Tuning an antibody Fv against an alphaproteobacterial antitoxin

The target was an antitoxin from Alphaproteobacteria, possibly a single domain of it. The site comprised two helical stretches, their adjoining loops and the C-terminal tail.

Target sequence: MALDPEEFVTLTDHGSMKLRAAVSRAMTLLPKERKRTTIVREGEPAILNFDQIKNLAAQWNERLVPID

Starting Fv: VH: EVQLVQSGAEVKKPGSSVKVSCKASGGTFSNYYVSWVRQAPGQGLEWMGVILPTSGRTNYAQKFQGRVTITADESTSTAYMELSSLRSEDTAVYYCARLGLVELYFDSWGQGTLVTVSS VL: NFMLTQPHSVSESPGKTVTISCTRSSGDSGNFLVQWYQQRPGSAPTTVIYEAELRPSGVPDRFSGSIDSSSNSASLTISGLKTEDEADYYCQSTDELKKQMVFGGGTKLTVL

A model of the two together, with the target as the first chain:
């Protein structure tokens, strides 16, 4: 699924930000915090759970190398 | 189970370059980063840099920026690290290791390649 | 970017419990995701803890990781020490902003 990294979303308990930033912030959370971690967005899917967030982080290759 | 097999030990003179290879056997680097980590005799682990083989994009430790080049060849499942302008302080065992895109830890390591820099 | 500080050495008797600390130097108030690696002499490292507290498959549950809730410190705890646990232990974390992986200086564990 191709999601727009620049769309504004809500990271639960952390506020509104661009999807790219929400994914980056979520990847720094402790495992015990992850059960309640979701991204809420307009459109489908409306809710991303932590597994979906991890897959986006991997798909975008943002963690260790520069993005194009 | 994947094995990372590195090229053999090298003896180099100061000012020269070395290129170490790392081949995945029983798997590929698809969906992994490949990183290079070195360890001088009696010393700790030191991260050198990383490549995403599917894109070829790299990121280097600040200490090695300008001297290290990491490349990968997807068709042969092989990664390479080249270190230039060698000095005696570069004497170390050089490890390749891979890490997942999702779980960011080193899950497989090569056997290590000793590079000795001496006059 | 930050540095990770570990004690140079620790020792303890078989059957006992040891804790190895890892302290992050910079003033980042966020979470401290740390990996712990074990390296036996002559061998490549292996992972014993990742993402602060998770164990890879095959790692005994006597290895555990923890982090201070205010977070500039992490610990590796090894209970029921065995002579085979004698090794060097490295903490490692990633500065996600600078995309730099950082290792601690390593801790030599002696089991006497």
């Amino acid at each position: 699924m191709a999601l727009d990294p620049e769309e504004f979303v809500t990271l639960t308990d952390h506020g509104s930000m661009k999807l790219r930033a929400a994914v980056s912030r979520a990847m720094t959370l402790l495992p015990k915090e992850r059960k309640r971690t979701t991204i809420v967005r307009e459109g489908e899917p409306a809710i991303l759970n932590f597994d979906q967030i991890k897959n986006l982080a991997a798909q975008w290759n943002e963690r260790l190398v520069p993005i194009d | 189970e994947v094995q990372l097999v590195q090229s053999g030990a090298e003896v180099k003179k100061p000012g020269s370059s070395v290129k170490v290879s790392c081949k995945a056997s029983g798997g590929t680097f698809s969906n992994y980063y490949v990183s290079w980590v070195r360890q001088a005799p009696g010393q700790g682990l030191e991260w050198m840099g990383v490549i995403l083989p599917t894109s070829g994009r790299t990121n280097y430790a600040q200490k090695f920026q300008g001297r290290v080049t990491i490349t990968a060849d997807e068709s042969t499942s092989t990664a390479y690290m080249e270190l230039s302008s060698l000095r005696s302080e570069d004497t170390a065992v050089y490890y390749c290791a891979r890490l997942g895109l999702v779980e960011l830890y080193f899950d497989s390591w090569g056997q290590g390649t000793l590079v000795t820099v001496s006059s | 970017n930050f540095m990770l500080t570990q004690p140079h050495s620790v020792s303890e008797s078989p059957g006992k419990t040891v804790t190895i600390s890892c302290t992050r130097s910079s003033g980042d108030s966020g979470n401290f995701l740390v990996q712990w690696y074990q390296q036996r002499p002559g061998s490549a490292p292996t992972t014993v803890i990742y993402e602060a507290e998770l164990r890879p498959s095959g790692v005994p549950d006597r290895f555990s990781g923890s982090i201070d809730s205010s977070s500039n410190s992490a610990s590796l705890t090894i209970s029921g020490l065995k002579t085979e646990d004698e090794a060097d232990y490295y903490c490692q974390s990633t500065d996600e902003l600078k995309k730099q992986m950082v290792f601690g200086g390593g801790t030599k564990l002696t089991v006497l």

All structures and binding changes here were computational predictions, not experimental observations. Numbering runs sequentially along each chain, without an antibody scheme. Antibody residues are labelled heavy or light, and all others belong to the target.

In the starting model, both chains gathered around Leu64 and Val65 in the tail, while the light chain also covered Thr28 to Arg34. Antibody glutamates paired with Lys32, Arg34, Lys54 and Arg63. Each step was compared with the parent sequence, meaning the best design up to that point.

1. Heavy Leu101Phe/Glu103Gln was modeled, and it appeared to impair binding severely. Heavy Leu101 had rested on Ala58, and heavy Glu103 had formed a salt bridge with Lys54. The variant could not be placed reliably, so crowding by the ring and loss of the charge pair were only possible explanations. The parent sequence was kept.

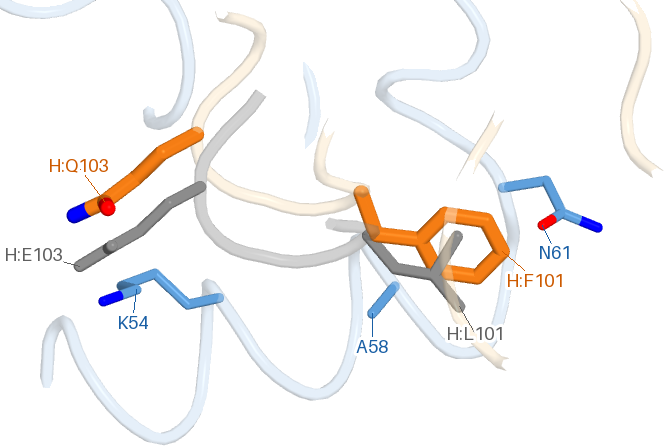
Heavy Leu101Phe/Glu103Gln near Lys54, Ala58 and Asn61, with old side chains gray, new ones orange and target residues blue. Each close-up shows one of several predicted models, with close polar atoms joined by dashes; the description keeps to bonds found in a majority of the models.

2. For heavy Leu101Phe/light Leu33Thr, the computed verdict was strongly detrimental. Light Leu33 had lain against Thr28 and Leu30, where threonine would offer less nonpolar surface. Again no dependable pose emerged. The phenylalanine shared with step 1 was a suspect, although it was never tested alone.

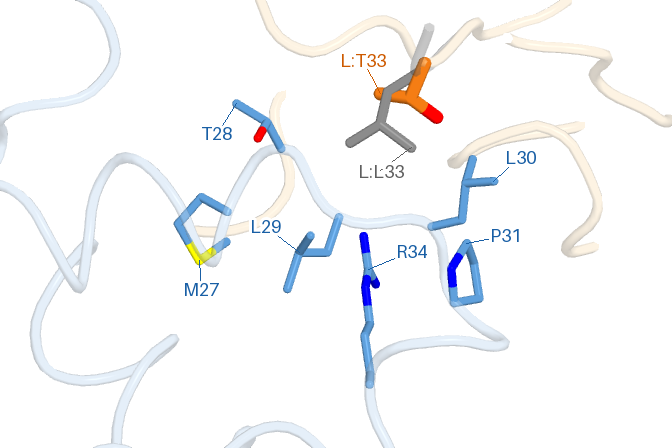
Light Leu33Thr, overlaid on the parent pose, beside Thr28 and Leu30.

3. Scoring heavy Arg57Lys/Leu101Pro suggested essentially unchanged predicted binding. Heavy Arg57 had touched Val65 and Asp68; lysine kept the first contact, made a salt bridge with Asp68 and hydrogen-bonded to the Pro66 backbone. Proline sat on Ala58 as leucine had. The added polar contacts brought no net gain, and neither mutation was kept.

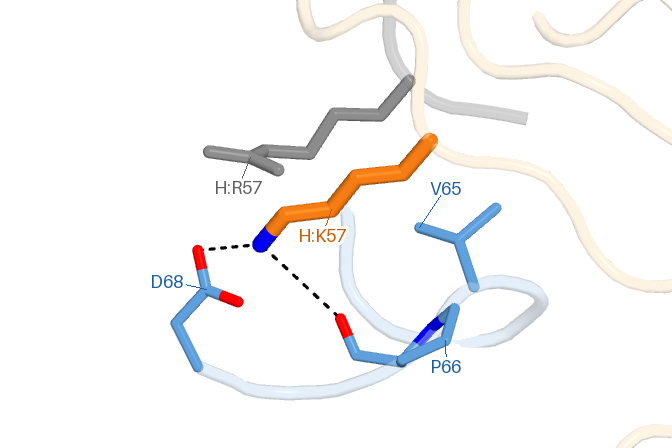
Heavy Arg57Lys with Val65, Pro66 and Asp68.

4. With light Leu33Ile/Lys99Arg, predicted engagement of the target waned. Isoleucine still met Thr28 and Leu30. Arginine retained lysine's contacts with the Glu62 backbone, Leu64 and Val65, and also reached Arg63 and Pro66. The contacts did not explain the decline, a reminder that touching more residues need not improve a design.

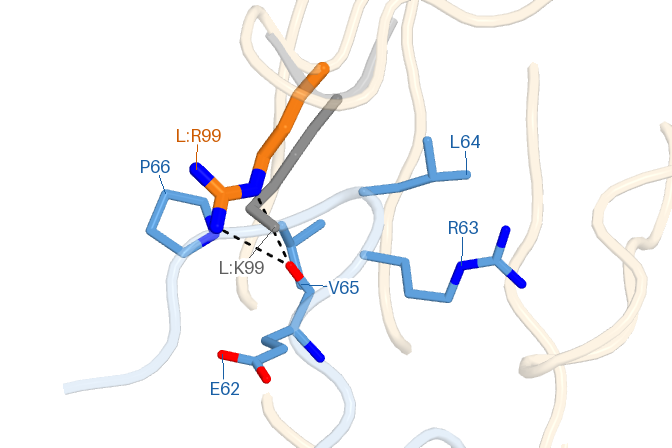
Light Lys99Arg beside the target stretch from Glu62 to Pro66.

5. Heavy Leu52Ile/Val102Ala, when modeled, appeared to enhance binding. Isoleucine preserved the packing on Asn61 and Val65. Alanine kept valine's Lys54 contact and backbone hydrogen bond to Arg63, and added Ala58. Elsewhere, heavy Leu101 reached Asn61, and heavy Asn59 and light Lys99 reached Pro66. The smaller side chain may have let CDR-H3 settle against the helix, though either mutation could have contributed. Both entered the parent sequence.

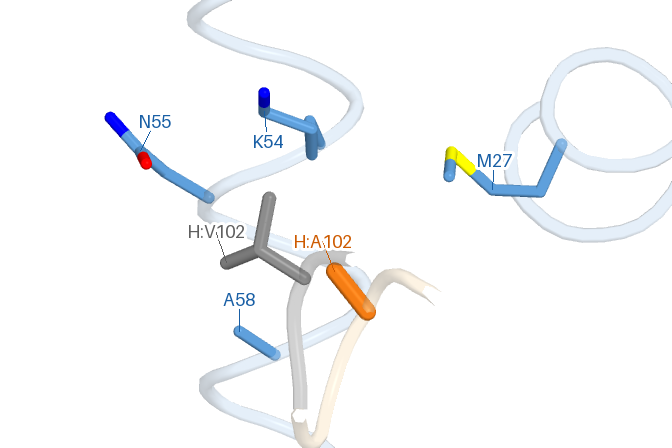
Heavy Val102Ala among Met27, Lys54, Asn55 and Ala58.

6. The prediction for heavy Glu103Arg/light Glu96Gly was strongly unfavorable. Heavy Glu103 had paired with Lys54, while light Glu96 had paired with Arg63 and touched Thr28. No trustworthy complex was obtained, plausibly because both acids were gone and a positive charge had been introduced near basic target residues.

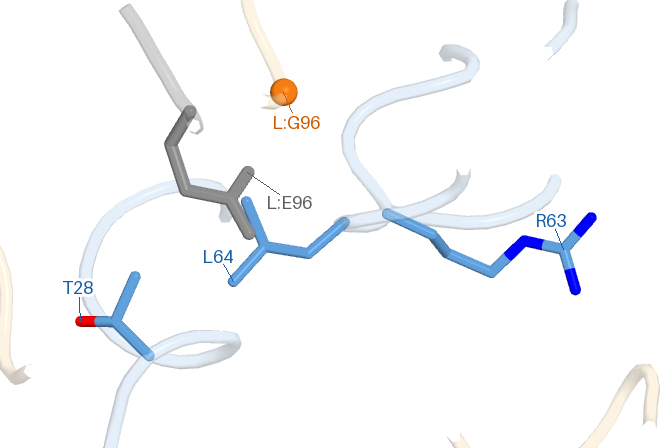
Light Glu96Gly with Thr28, Arg63 and Leu64.

7. Modeling light Asn31Tyr/Leu33Asp suggested much poorer binding. Light Asn31 had hydrogen-bonded to the Thr28 backbone, and light Leu33 had covered Thr28 and Leu30. The variant's placement was uncertain. Tyrosine may have been too long to reproduce that bond, and aspartate would be costly to bury against a leucine.

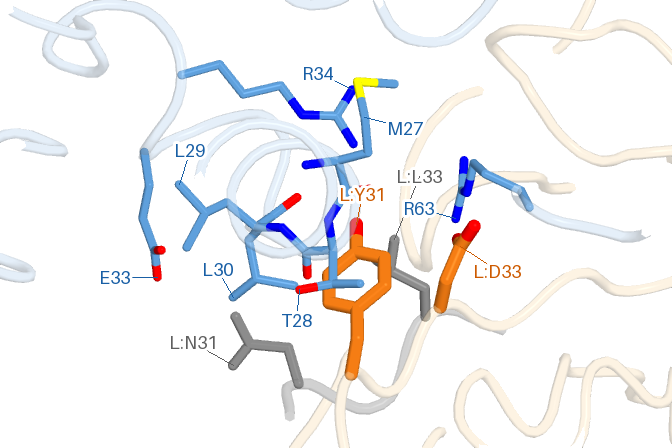
Light Asn31Tyr/Leu33Asp, superimposed on the parent pose, near Thr28, Leu30 and Glu33.

8. For heavy Val50Glu/light Leu54Val, computed engagement fell sharply. Heavy Val50 had contacted Leu64, and light Leu54 had contacted Pro31. The model found no convincing arrangement for the variant. A carboxylate beside hydrophobic Leu64 seemed a likely problem, but the shorter light-chain side chain could also have mattered.

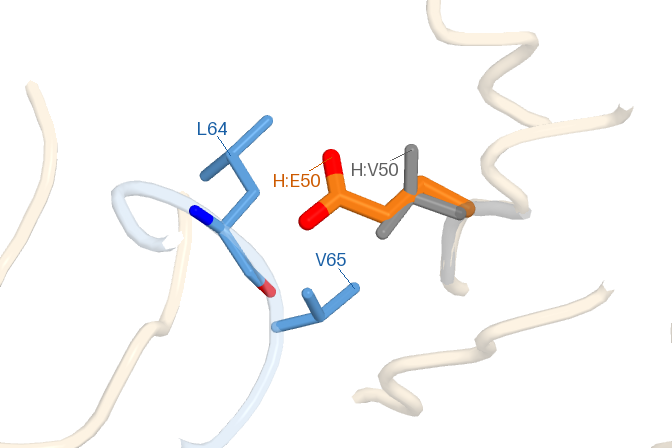
Heavy Val50Glu, laid over the parent pose, next to Leu64 and Val65.

9. The model of heavy Tyr33Ala/light Ala52Val indicated enhanced binding. Heavy Tyr33 had packed against Leu64 and hydrogen-bonded to the Asn61 and Leu64 backbones, whereas alanine only grazed Leu64. Light residue 52 stayed at the fringe of Leu30. Light Asn31 gained packing on Leu30, but heavy Val50 and light Lys99 lost Leu64, and light Glu53 lost Pro31. These contacts offered no clear reason for the improvement. Both mutations were carried forward.

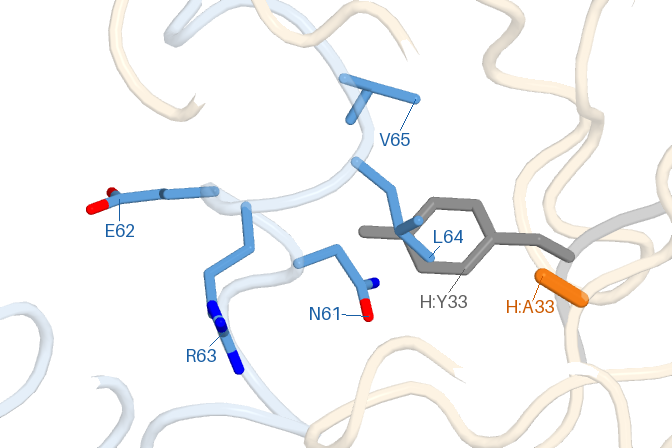
Heavy Tyr33Ala facing Asn61, Leu64 and Val65.

10. Heavy Asn59Ser/Glu103Arg was predicted to be highly detrimental. Heavy Asn59 had bonded to the Leu64 backbone and touched Val65 and Pro66, a reach serine might lack. No reliable pose was available to check this. Heavy Glu103 had only brushed Met27, Lys54 and Arg63 in this parent, so any harm from arginine more likely reflected repulsion or bulk than a broken salt bridge.

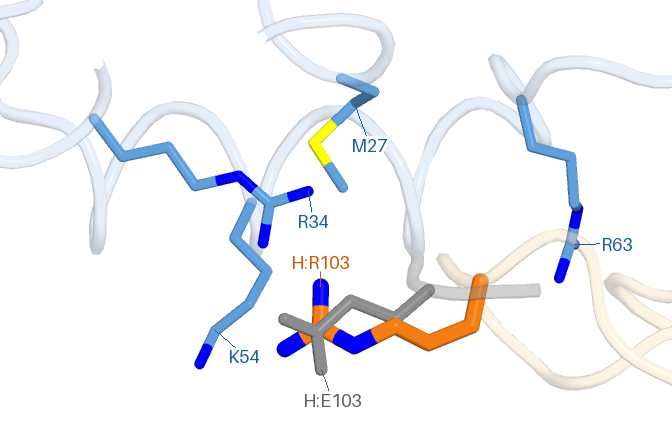
Heavy Glu103Arg with Met27, Arg34, Lys54 and Arg63.

11. Calculations on heavy Ile52Ala/light Lys99Pro suggested poorer binding. Alanine scarcely reached Asn61 and Val65, which isoleucine had covered. Proline packed against Leu64 and Pro66 but, having no donor, lost lysine's hydrogen bonds to the Glu62 and Val65 backbones. New Leu64 contacts from heavy Val50 and light Met101 apparently did not compensate.

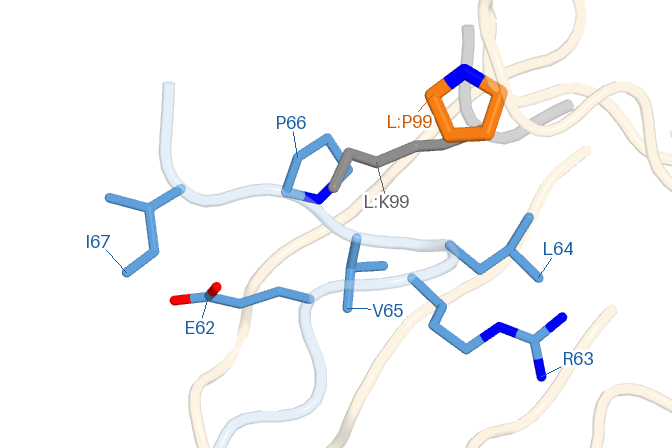
Light Lys99Pro along the target tail from Glu62 to Ile67.

12. With heavy Ala102Val/light Glu96Phe, modeled engagement dropped steeply. The restored valine kept alanine's contacts with Lys54, Ala58 and Arg63. Phenylalanine lay against Arg63, giving up glutamate's salt bridge there and its Thr28 contact. The missing charge pair was the more visible explanation, although the valine also reversed part of step 5.

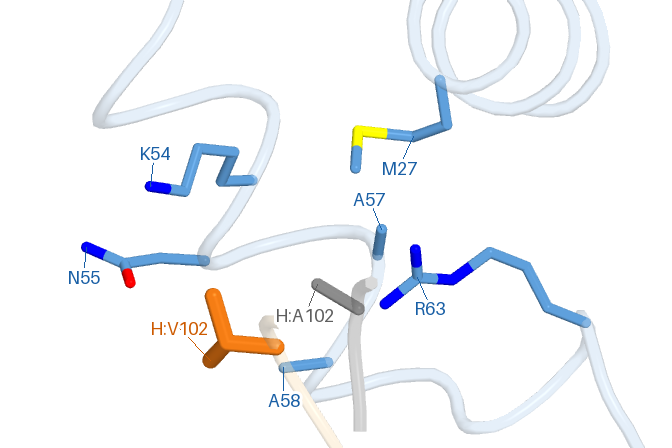
Heavy Ala102Val near Lys54, Ala58 and Arg63.

13. Heavy Leu101Ser/light Asn31Val was modeled as greatly impairing binding. Serine exchanged leucine's packing on Ala58 for a hydrogen bond to Asn61. Valine kept the Leu30 contact but could not make asparagine's bond to the Thr28 backbone. Either loss may have outweighed the extra packing that appeared around Leu64.

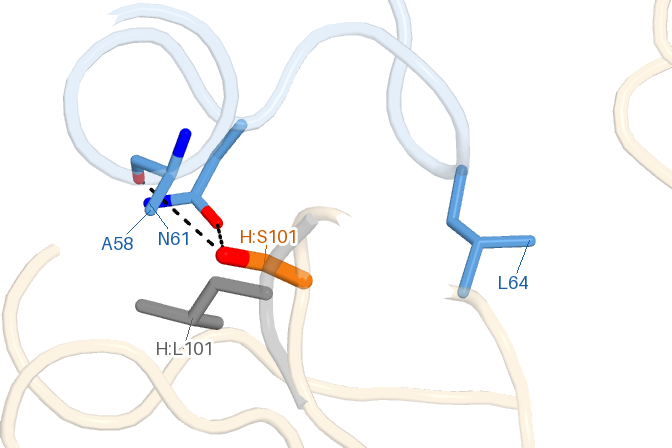
Heavy Leu101Ser with Ala58, Asn61 and Leu64.

14. The computed verdict on heavy Leu101Ser/Ala102Met was strongly detrimental. Serine barely reached Ala58. Methionine still touched Lys54 but lacked alanine's Ala58 packing and backbone hydrogen bond to Arg63. A long side chain may have unseated the loop just as its neighbor lost its hold on the helix.

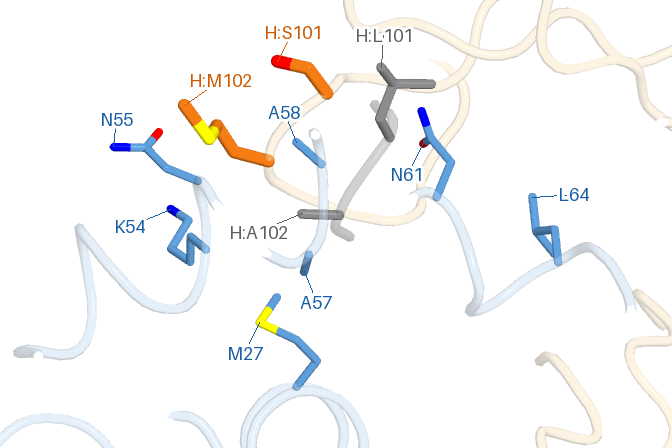
Heavy Leu101Ser/Ala102Met opposite Lys54, Ala57, Ala58 and Asn61.

15. Scoring heavy Leu99Lys/Gly100Glu pointed to far poorer predicted binding. Both original residues had only skimmed Leu64. Lysine bonded to its backbone, while glutamate found no stable partner. The pose shifted, creating some new tail packing but removing the bonds from heavy Arg57 and heavy Asn59 to the Pro66 and Leu64 backbones. The original pair may have mattered mainly for loop shape.

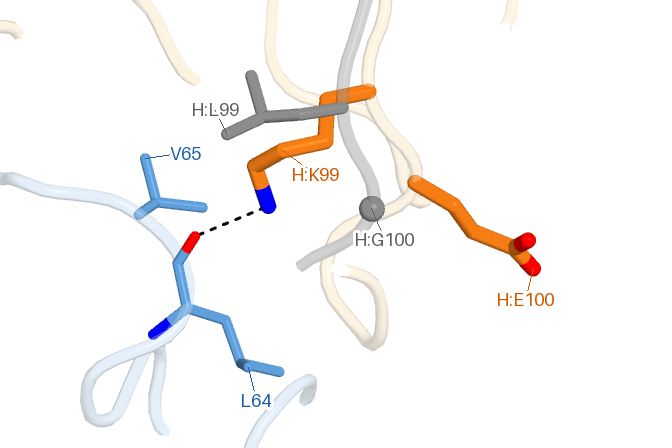
Heavy Leu99Lys/Gly100Glu beside Leu64 and Val65.

16. For heavy Arg57Ser/light Glu96Gln, predicted engagement weakened. Serine kept the Val65 contact but lost arginine's bond to the Pro66 backbone. Glutamine lost the Arg63 salt bridge and only grazed Thr28. Since glutamine is about the size of glutamate, this was consistent with charge mattering there, though the serine confounded the comparison.

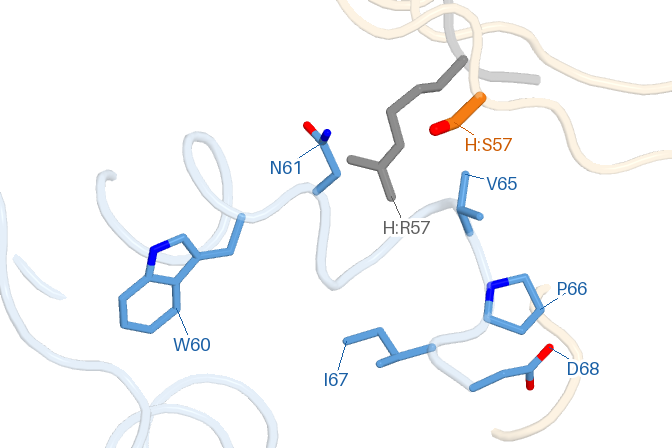
Heavy Arg57Ser near Val65, Pro66, Ile67 and Asp68.

17. In the model, heavy Ile52Asn/light Leu33Val appeared to impair binding severely. Asparagine retained Val65 but lost the packing on Asn61. Light Leu33 had rested on Thr28, whereas valine made only glancing contact with Thr28 and Leu30. Other contacts were both gained and lost, but reduced nonpolar coverage at the mutated sites was a reasonable interpretation.

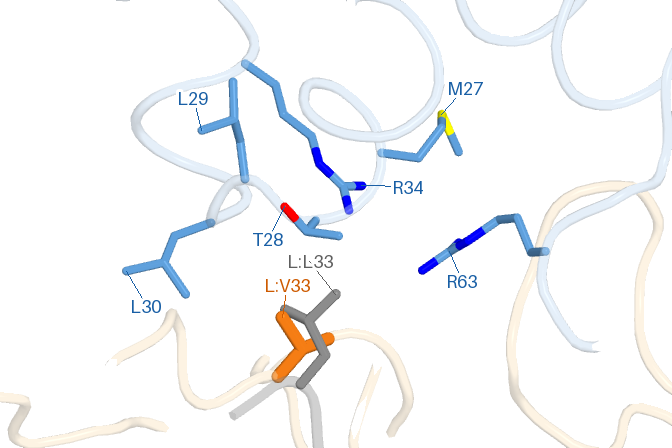
Light Leu33Val with Thr28, Leu30 and Arg34.

18. The computed verdict on heavy Ala33Asn/Leu101Lys was beneficial. Where alanine had hardly met Leu64, asparagine hydrogen-bonded to Asn61. Lysine kept leucine's Ala58 contact and also packed against Asn61, presumably through its methylene groups. Heavy Val50 regained Leu64, light Lys99 bonded to the Arg63 backbone, and light Glu53 replaced light Leu54 on Pro31. Better coverage of Asn61 may have explained the gain, and both mutations were kept.

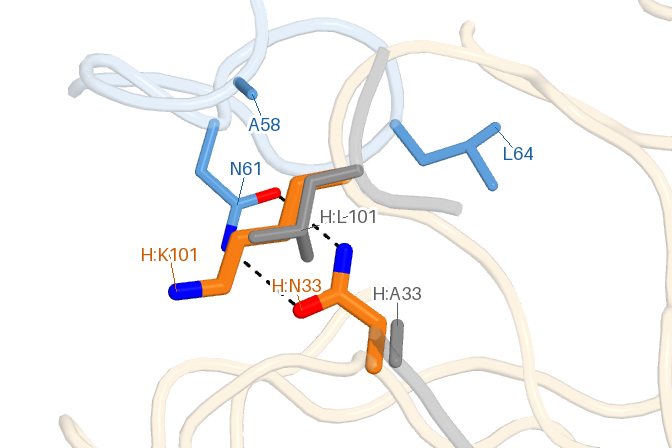
Heavy Ala33Asn/Leu101Lys with Ala58, Asn61 and Leu64.

The step 18 design was the best overall and was predicted to bind far better than the start, with a confidently modeled interface. It carried heavy Tyr33Asn/Leu52Ile/Leu101Lys/Val102Ala and light Ala52Val.

Final Fv: VH: EVQLVQSGAEVKKPGSSVKVSCKASGGTFSNYNVSWVRQAPGQGLEWMGVIIPTSGRTNYAQKFQGRVTITADESTSTAYMELSSLRSEDTAVYYCARLGKAELYFDSWGQGTLVTVSS VL: NFMLTQPHSVSESPGKTVTISCTRSSGDSGNFLVQWYQQRPGSAPTTVIYEVELRPSGVPDRFSGSIDSSSNSASLTISGLKTEDEADYYCQSTDELKKQMVFGGGTKLTVL

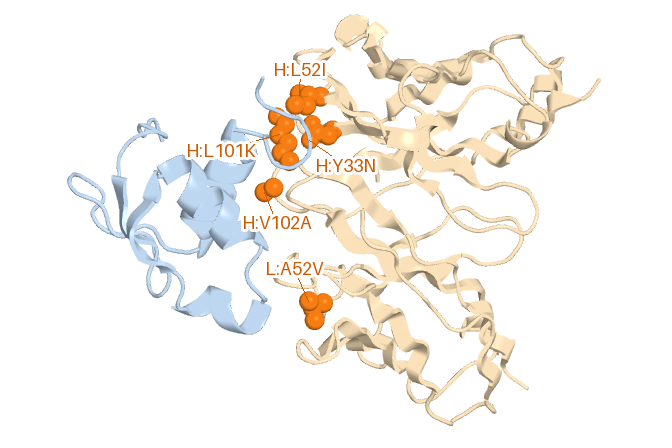
The whole final complex, with the target pale blue, the antibody pale orange and side chains that differ from the start as orange spheres.

Because mutations always came in pairs, the preferences at single positions remained inferences. At the tail, the predictions favored nonpolar cover for Leu64 and Val65 from heavy Val50, heavy Ile52, heavy Leu104 and light Met101. Around that patch they favored donors able to reach the target backbone, supplied by heavy Arg57, heavy Asn59 and light Lys99. From Lys54 to Asn61, the best combination was a small alanine at heavy 102, a side chain with an aliphatic stretch such as lysine at heavy 101, and a compact amide at heavy 33.

The favored design also kept acids opposite basic residues, with light Glu96 on Arg63, heavy Glu103 on Lys54 and the untested light Glu51 on Arg34. Thr28 and Leu30 were best served by hydrogen-bonding light Asn31 and hydrophobic light Leu33, which no variant replaced successfully. The predictions argued against removing the charge at light 96 or heavy 103, placing acids at heavy 50 or light 33, using phenylalanine or serine at heavy 101, enlarging heavy 102, or adding charges at heavy 99 and 100.